Interviewer: The target is a DinB-like domain-containing protein from Cytophagales: MNSKLNQLYEKLESQRLQLLEKVKLAPERFNVQPEDNRWSLHQVLAHLVTAEKLSVMYLDKKIQGIDEAGNTGIIEDMKMMVLKVSQRLPLKFTAPKKVVASTPSYISLNELIDDWNTTRQKLKTLLETVQDHQLKRKIFKHFVIGKLNIVHALEFLGEHIAHHLPQINRLLK

The starting design is a 67-residue minibinder: GAEALFEELVRRARKELKRRRKAAETDEDSLMAYLIFAGSGEGVSEEESKENSVLILAATKFVESLQ

Predicted starting complex, target first:
């Protein structure tokens, strides 16, 4: 695996494992429904797994044309910085109906963890196929900030988990 | 002034976001990007969520204008 991708992957995996360690200490919290139609811990975690699954599916589709794809540059890096900063602002988003409809319901926390493990392994396998000269190829897409590269995709996945951590921590109380 | 620039960037971002939402109805890549984008489930209206997306997109258009 390219060394930068390996570094980002290990950071992302450490983040996921630390989150799951906290969740496993309070399995009774998994299905507790908040009073005001907010997401349960189950729904937040399923949302995170679904976002990664769709990201891996998108990457897997686009990697077939990676050598024909255009390159990212400084503008895309600056847009990625805009995204990172926006995650620190008190801007809230609601899940569209299509996203809610596409998010699975798991039988148990263990089933969710197994599915996330499988998804993360698919991500790792995909990253192992990316060569050094392909790091800047536009093979990912964020709906708001546009076409991005594989490094940006890993950063997005990490920022997305981090975005939900305060919400998850409140649900674990 | 700065106020007029901000308003123009927001106007352009709103138009572009509407175009991207329409593209997600028919284009598979656009649909996948839309589904990955996903909200937080924190009880904010769809309209407020769209306006927040407009603000982020306006900032990206400002970045694009620096070239």

Where do they meet?

Designer: The binder's second helix lies against target L54, Y58 and F143, with lysines nearby. The following loop hydrogen-bonds to target H47, F93 and Q167, and the third helix runs from target F93 and V144 to I75. Every structure and binding verdict here is predicted by modelling, not measured.

Interviewer: Does E42D damage the interface?

Designer: No, predicted binding holds. The shorter loop acid gives up target Q167 and R170 for a salt bridge to R38 and a hydrogen bond to W39's backbone. The trade looks even, and E42 stays.

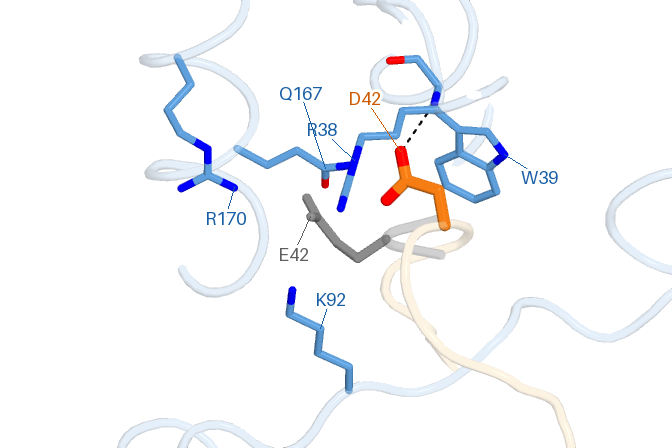
E42D near target R38, W39, Q167 and R170, with the old side chain gray, the new one orange and target residues blue. These views use one predicted model apiece and draw its polar contacts as dashes; the text goes by what most predictions agree on, which may be fewer bonds.

Interviewer: Should T60W be avoided?

Designer: Yes, predicted binding drops sharply. T60, in the third helix, rests against target K79 and I145. Tryptophan may be too bulky there, but the mutant has no reliable modelled placement to confirm that.

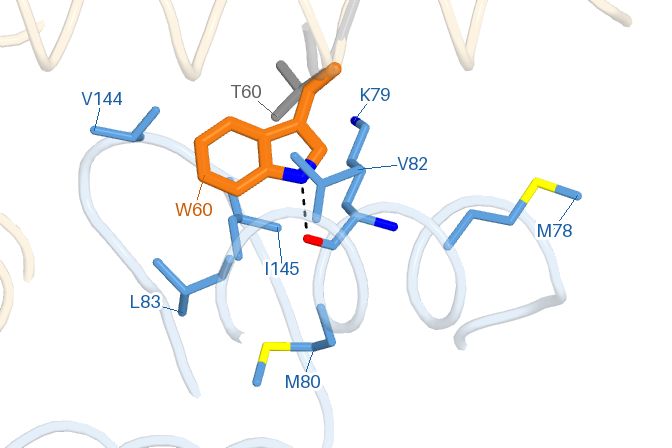
T60W with target K79, V82 and I145.

Interviewer: Does A38G+G43P give the target a stronger partner?

Designer: Yes, a stronger one in the model, and it becomes the best design so far. Loop position 38 only brushes the target either way, while P43 meets target R38, where glycine had no lasting contact. Glycine's flexibility and proline's rigidity may shape the loop favorably, but their contributions can't be separated.

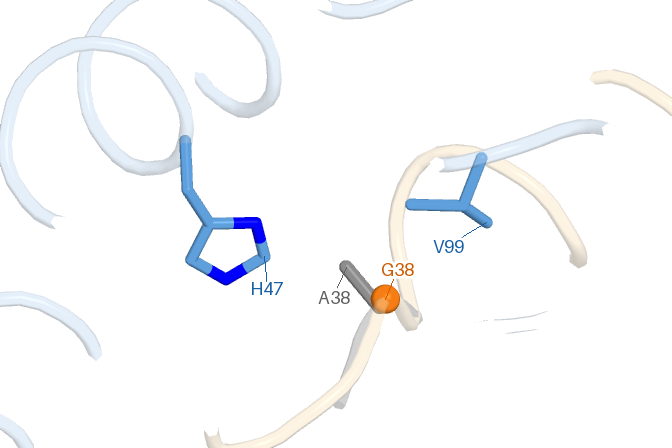
A38G beside target H47 and V99.

Interviewer: Does L35I+G39N hurt or help?

Designer: It hurts predicted binding. I35, in the second helix, keeps target L54 and V99 but loses K98. In the loop, N39 retains the backbone hydrogen bond to target H47 and adds W39, T94 and A95. Binder D29, M32 and F37 lose contacts, however, suggesting a disturbed helix.

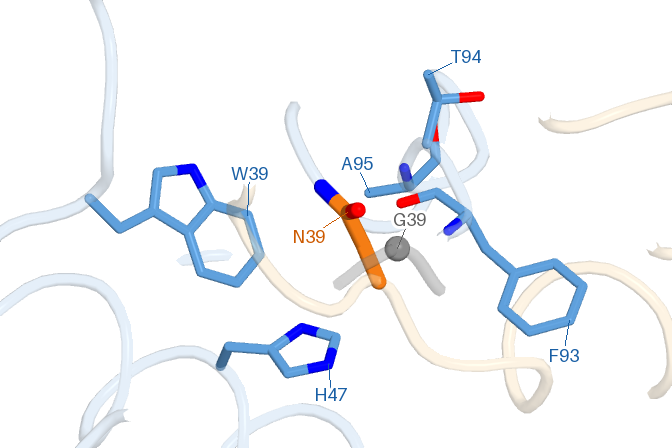
G39N among target W39, H47, T94 and A95.

Interviewer: In which direction does S30D+L31E+T60V push binding?

Designer: Upward, the model predicts, so all three carry forward. Second-helix positions that hardly reached the target now form salt bridges, D30 with K141 and E31 with K98. V60, similar in size to threonine but nonpolar, keeps target K79 and I145. Charge pairing is a plausible explanation, though no mutation is isolated.

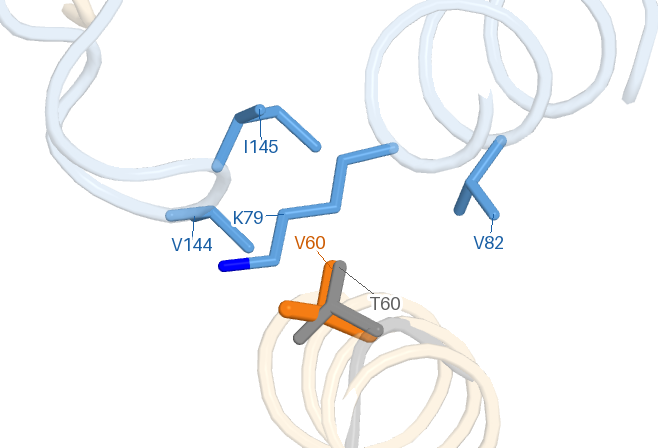
T60V beside target K79 and I145.

Interviewer: Would M32W harm the interface?

Designer: Yes, binding likely suffers. Methionine lies against target M57 and Y58, and tryptophan adds L54 and K61. But binder D29 loses Y58 and its K61 salt bridge, so the large ring may crowd out a useful neighbor.

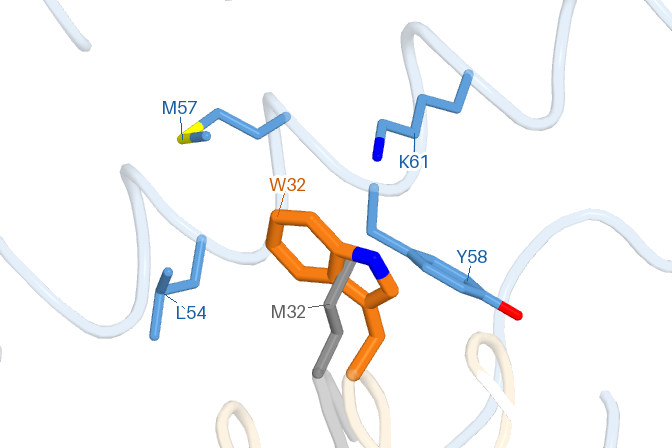
M32W with target L54, M57, Y58 and K61.

Interviewer: Is L17V+E25D+L57V one to avoid?

Designer: Yes, expected binding drops. In the first helix, D25 gains a salt bridge to target K98, but V17 no longer reaches F143, and binder R21 loses that ring too. V57 still touches target V144. Thinner cover over F143 may outweigh the new charge pair.

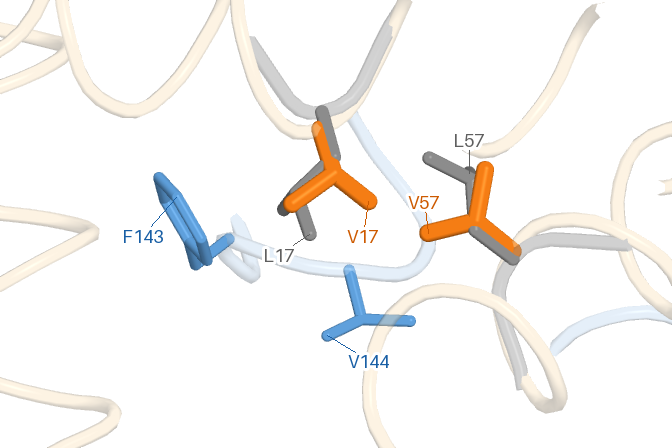
L17V and L57V near target F143 and V144.

Interviewer: Does I56L+V60N make a stronger partner than the best design so far?

Designer: No, a weaker one by prediction. L56 keeps target L91, F93 and V144 but loses S86. N60 trades contact with target I145 for a hydrogen bond to V144's backbone. Binder R21 and A33 also leave F143. This largely greasy patch may prefer the earlier shapes and nonpolar chemistry.

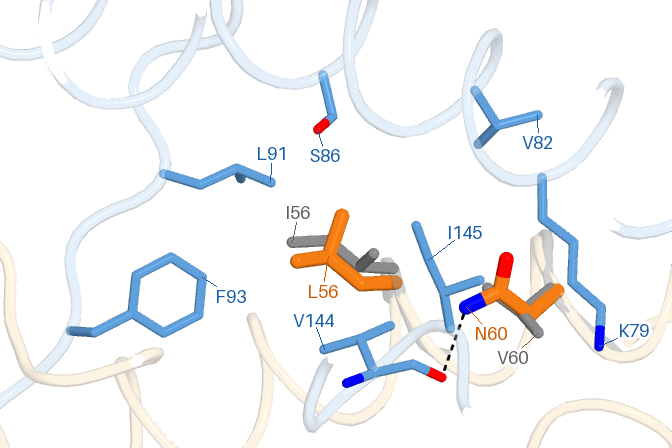
I56L and V60N among target K79, S86, L91, F93, V144 and I145.

Interviewer: Does A59I hurt or help?

Designer: Neither, in the model, so A59 stays. Both side chains touch target V82 from the third helix. Isoleucine finds no new partner, while binder V60 loses I145 and V63 loses I75.

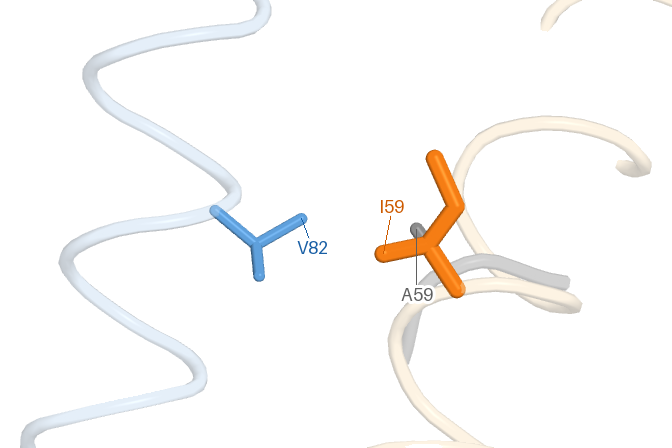
A59I beside target V82.

Interviewer: Which way does E28L move binding?

Designer: Nowhere; predicted binding stays put, and E28 remains. Leucine gives up the salt bridge to target K61 and only grazes it. That bridge seems dispensable, perhaps because binder D29 also pairs with K61.

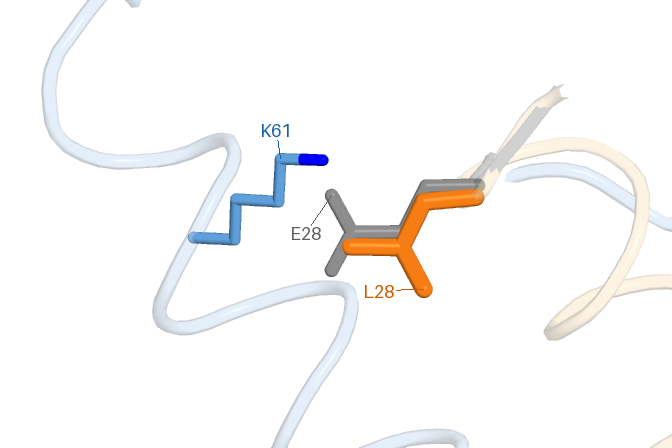
E28L beside target K61.

Interviewer: Does L57A+V63M damage the interface?

Designer: Yes, binding likely suffers. Alanine scarcely reaches target V144, which leucine covered. Farther along the third helix, M63 keeps target M78 and gains V82 but loses I75 and K79. Either loss of close fit could be responsible.

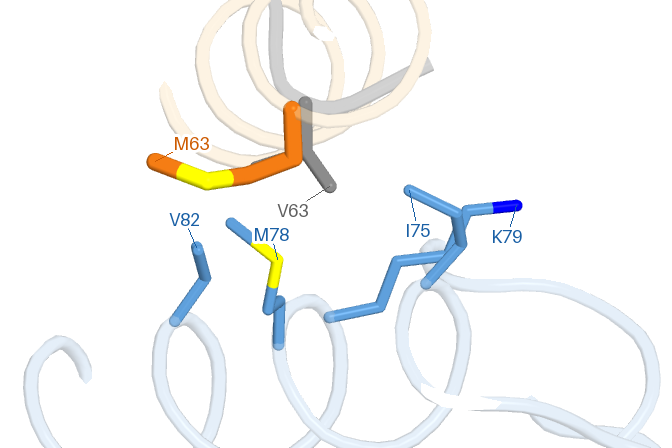
V63M with target I75, M78, K79 and V82.

Interviewer: Should D29S+I36M be avoided?

Designer: Yes, modelled binding falls steeply. Serine loses D29's contact with target Y58 and its salt bridges to K61 and K62. M36 leaves isoleucine's pocket of target L54, S55 and F156, merely skimming H142. Binder E31 also loses its K98 bridge, so the second helix appears to come unseated.

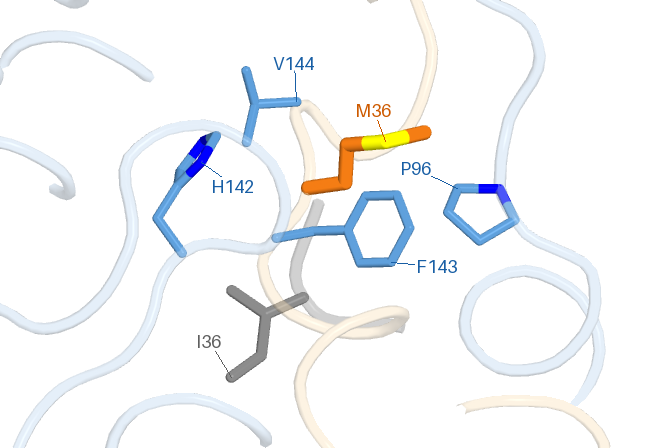
I36M near target P96, H142, F143 and V144, with the old binder overlaid on the new pose.

Interviewer: Does S53I give the target a stronger partner?

Designer: Yes, a stronger one by prediction, and it is now the best design so far. From the third helix, serine hardly reached target F93, whereas isoleucine sits against the ring. Burying that nonpolar surface probably pays, even though binder R21 loses F143 and V60 loses I145.

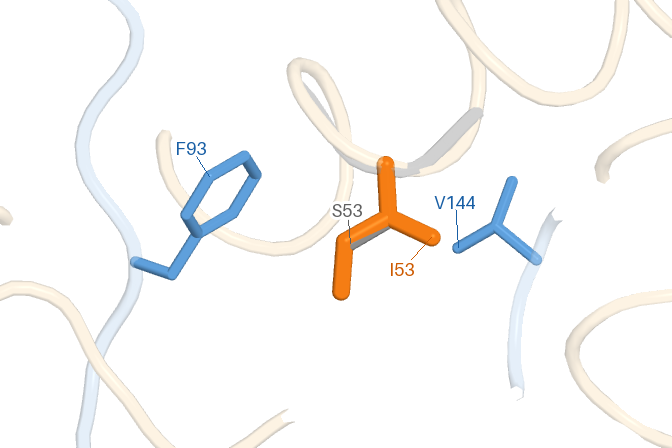
S53I near target F93 and V144.

Interviewer: Does I56H help or hurt?

Designer: It hurts predicted binding. Histidine keeps target S86 and V144 but loses L91 and F93. A flat, polar ring seems a poor substitute for isoleucine among these hydrophobic residues.

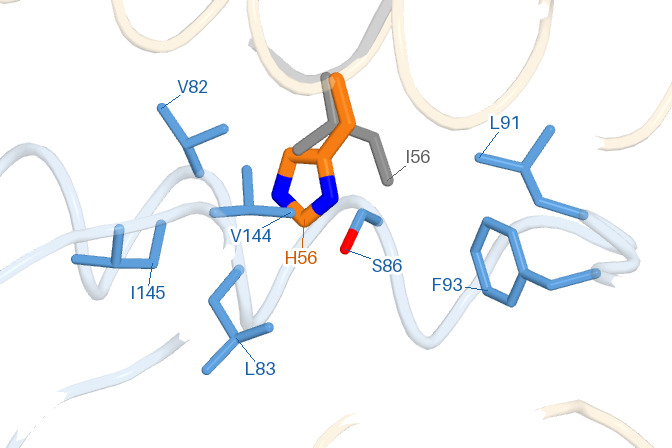
I56H among target S86, L91, F93 and V144.

Interviewer: And in which direction does G41S+I56H push it?

Designer: Far downward, the model says. Here H56 touches target L91 and F93 and hydrogen-bonds to S86, but loses V144. In the loop, S41 trades glycine's backbone hydrogen bond with target W39 for one to Q167, while binder S40 loses Q167 and E42 loses its bridge to R38. Since I56H alone costs less, disturbing the loop probably adds to the damage.

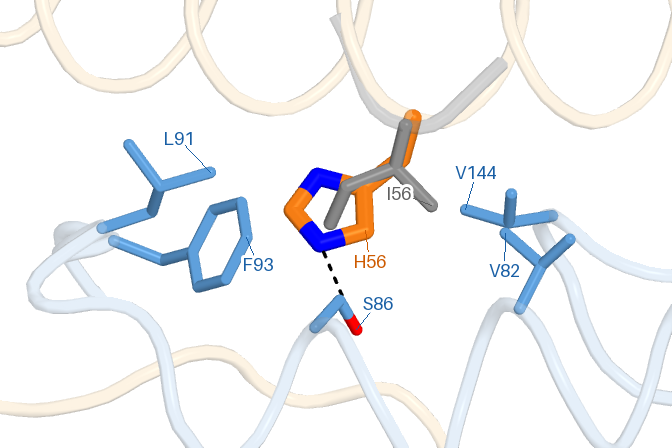
I56H with target S86, L91, F93 and V144.

Interviewer: Does I36Y+S40Q harm the interface?

Designer: Yes, binding likely suffers badly. Y36 keeps isoleucine's partners and adds target Y58, F140 and K141. Q40 keeps the backbone bonds to target F93 and Q167 and also reaches H163 and H164. Binder A33 loses F143, and E46 its hydrogen bond to T94. The larger side chains may overfill the site, but the contacts don't explain so large a drop.

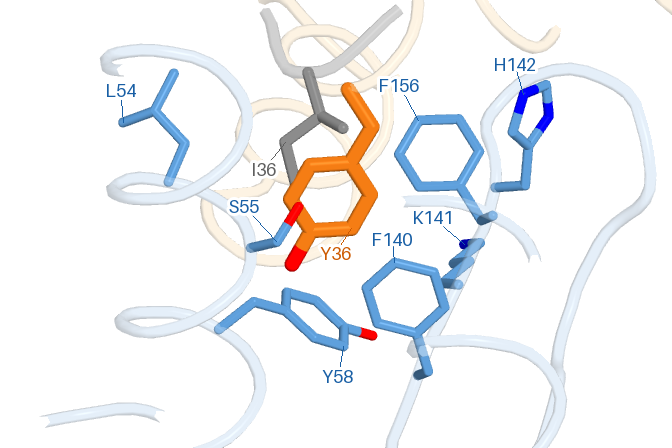
I36Y among target L54, S55, Y58, F140, K141 and F156.

Interviewer: Which design comes out best overall?

Designer: The one carrying S30D+L31E+A38G+G43P+S53I+T60V, with a confidently modelled interface and predicted binding far better than the start: GAEALFEELVRRARKELKRRRKAAETDEDDEMAYLIFGGSGEPVSEEESKENIVLILAAVKFVESLQ

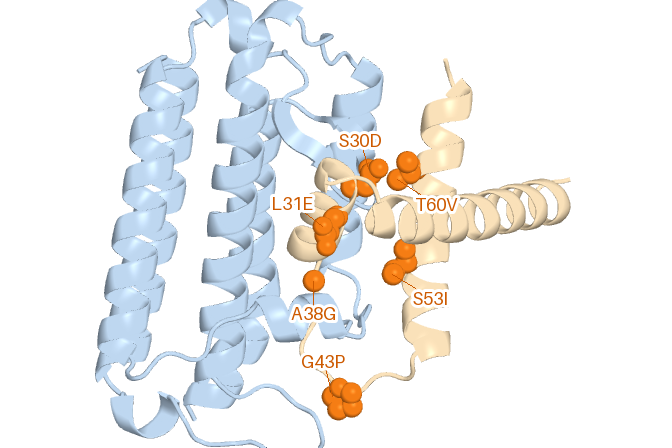
The final complex, with the target pale blue, the binder pale orange and side chains that differ from the start as orange spheres.

Interviewer: What does this target want from a binder?

Designer: The predictions favor well-fitted hydrophobic side chains over target F93, F143 and V144, supplied by binder L17, F37, I53, I56 and L57. The single mutations support isoleucine at 53 and 56 most directly. Binder M32, L35 and I36 cover the patch around target L54 and Y58, while compact V60 and V63 face K79.

They also favor acids at binder 29, 30 and 31, opposite target K61, K62, K141 and K98, and a loop with glycines at 38, 39 and 41, serine at 40 and proline at 43, though that evidence comes from combined mutations. Binder 28, 42 and 59 tolerate the substitutions tried.

The predictions argue against tryptophan at 32 or 60 and histidine at 56, and less directly against replacing I36, shortening L17 or L57, or enlarging loop residues 39 to 41. Extra contacts alone do not mean better predicted binding, especially when neighboring residues lose theirs.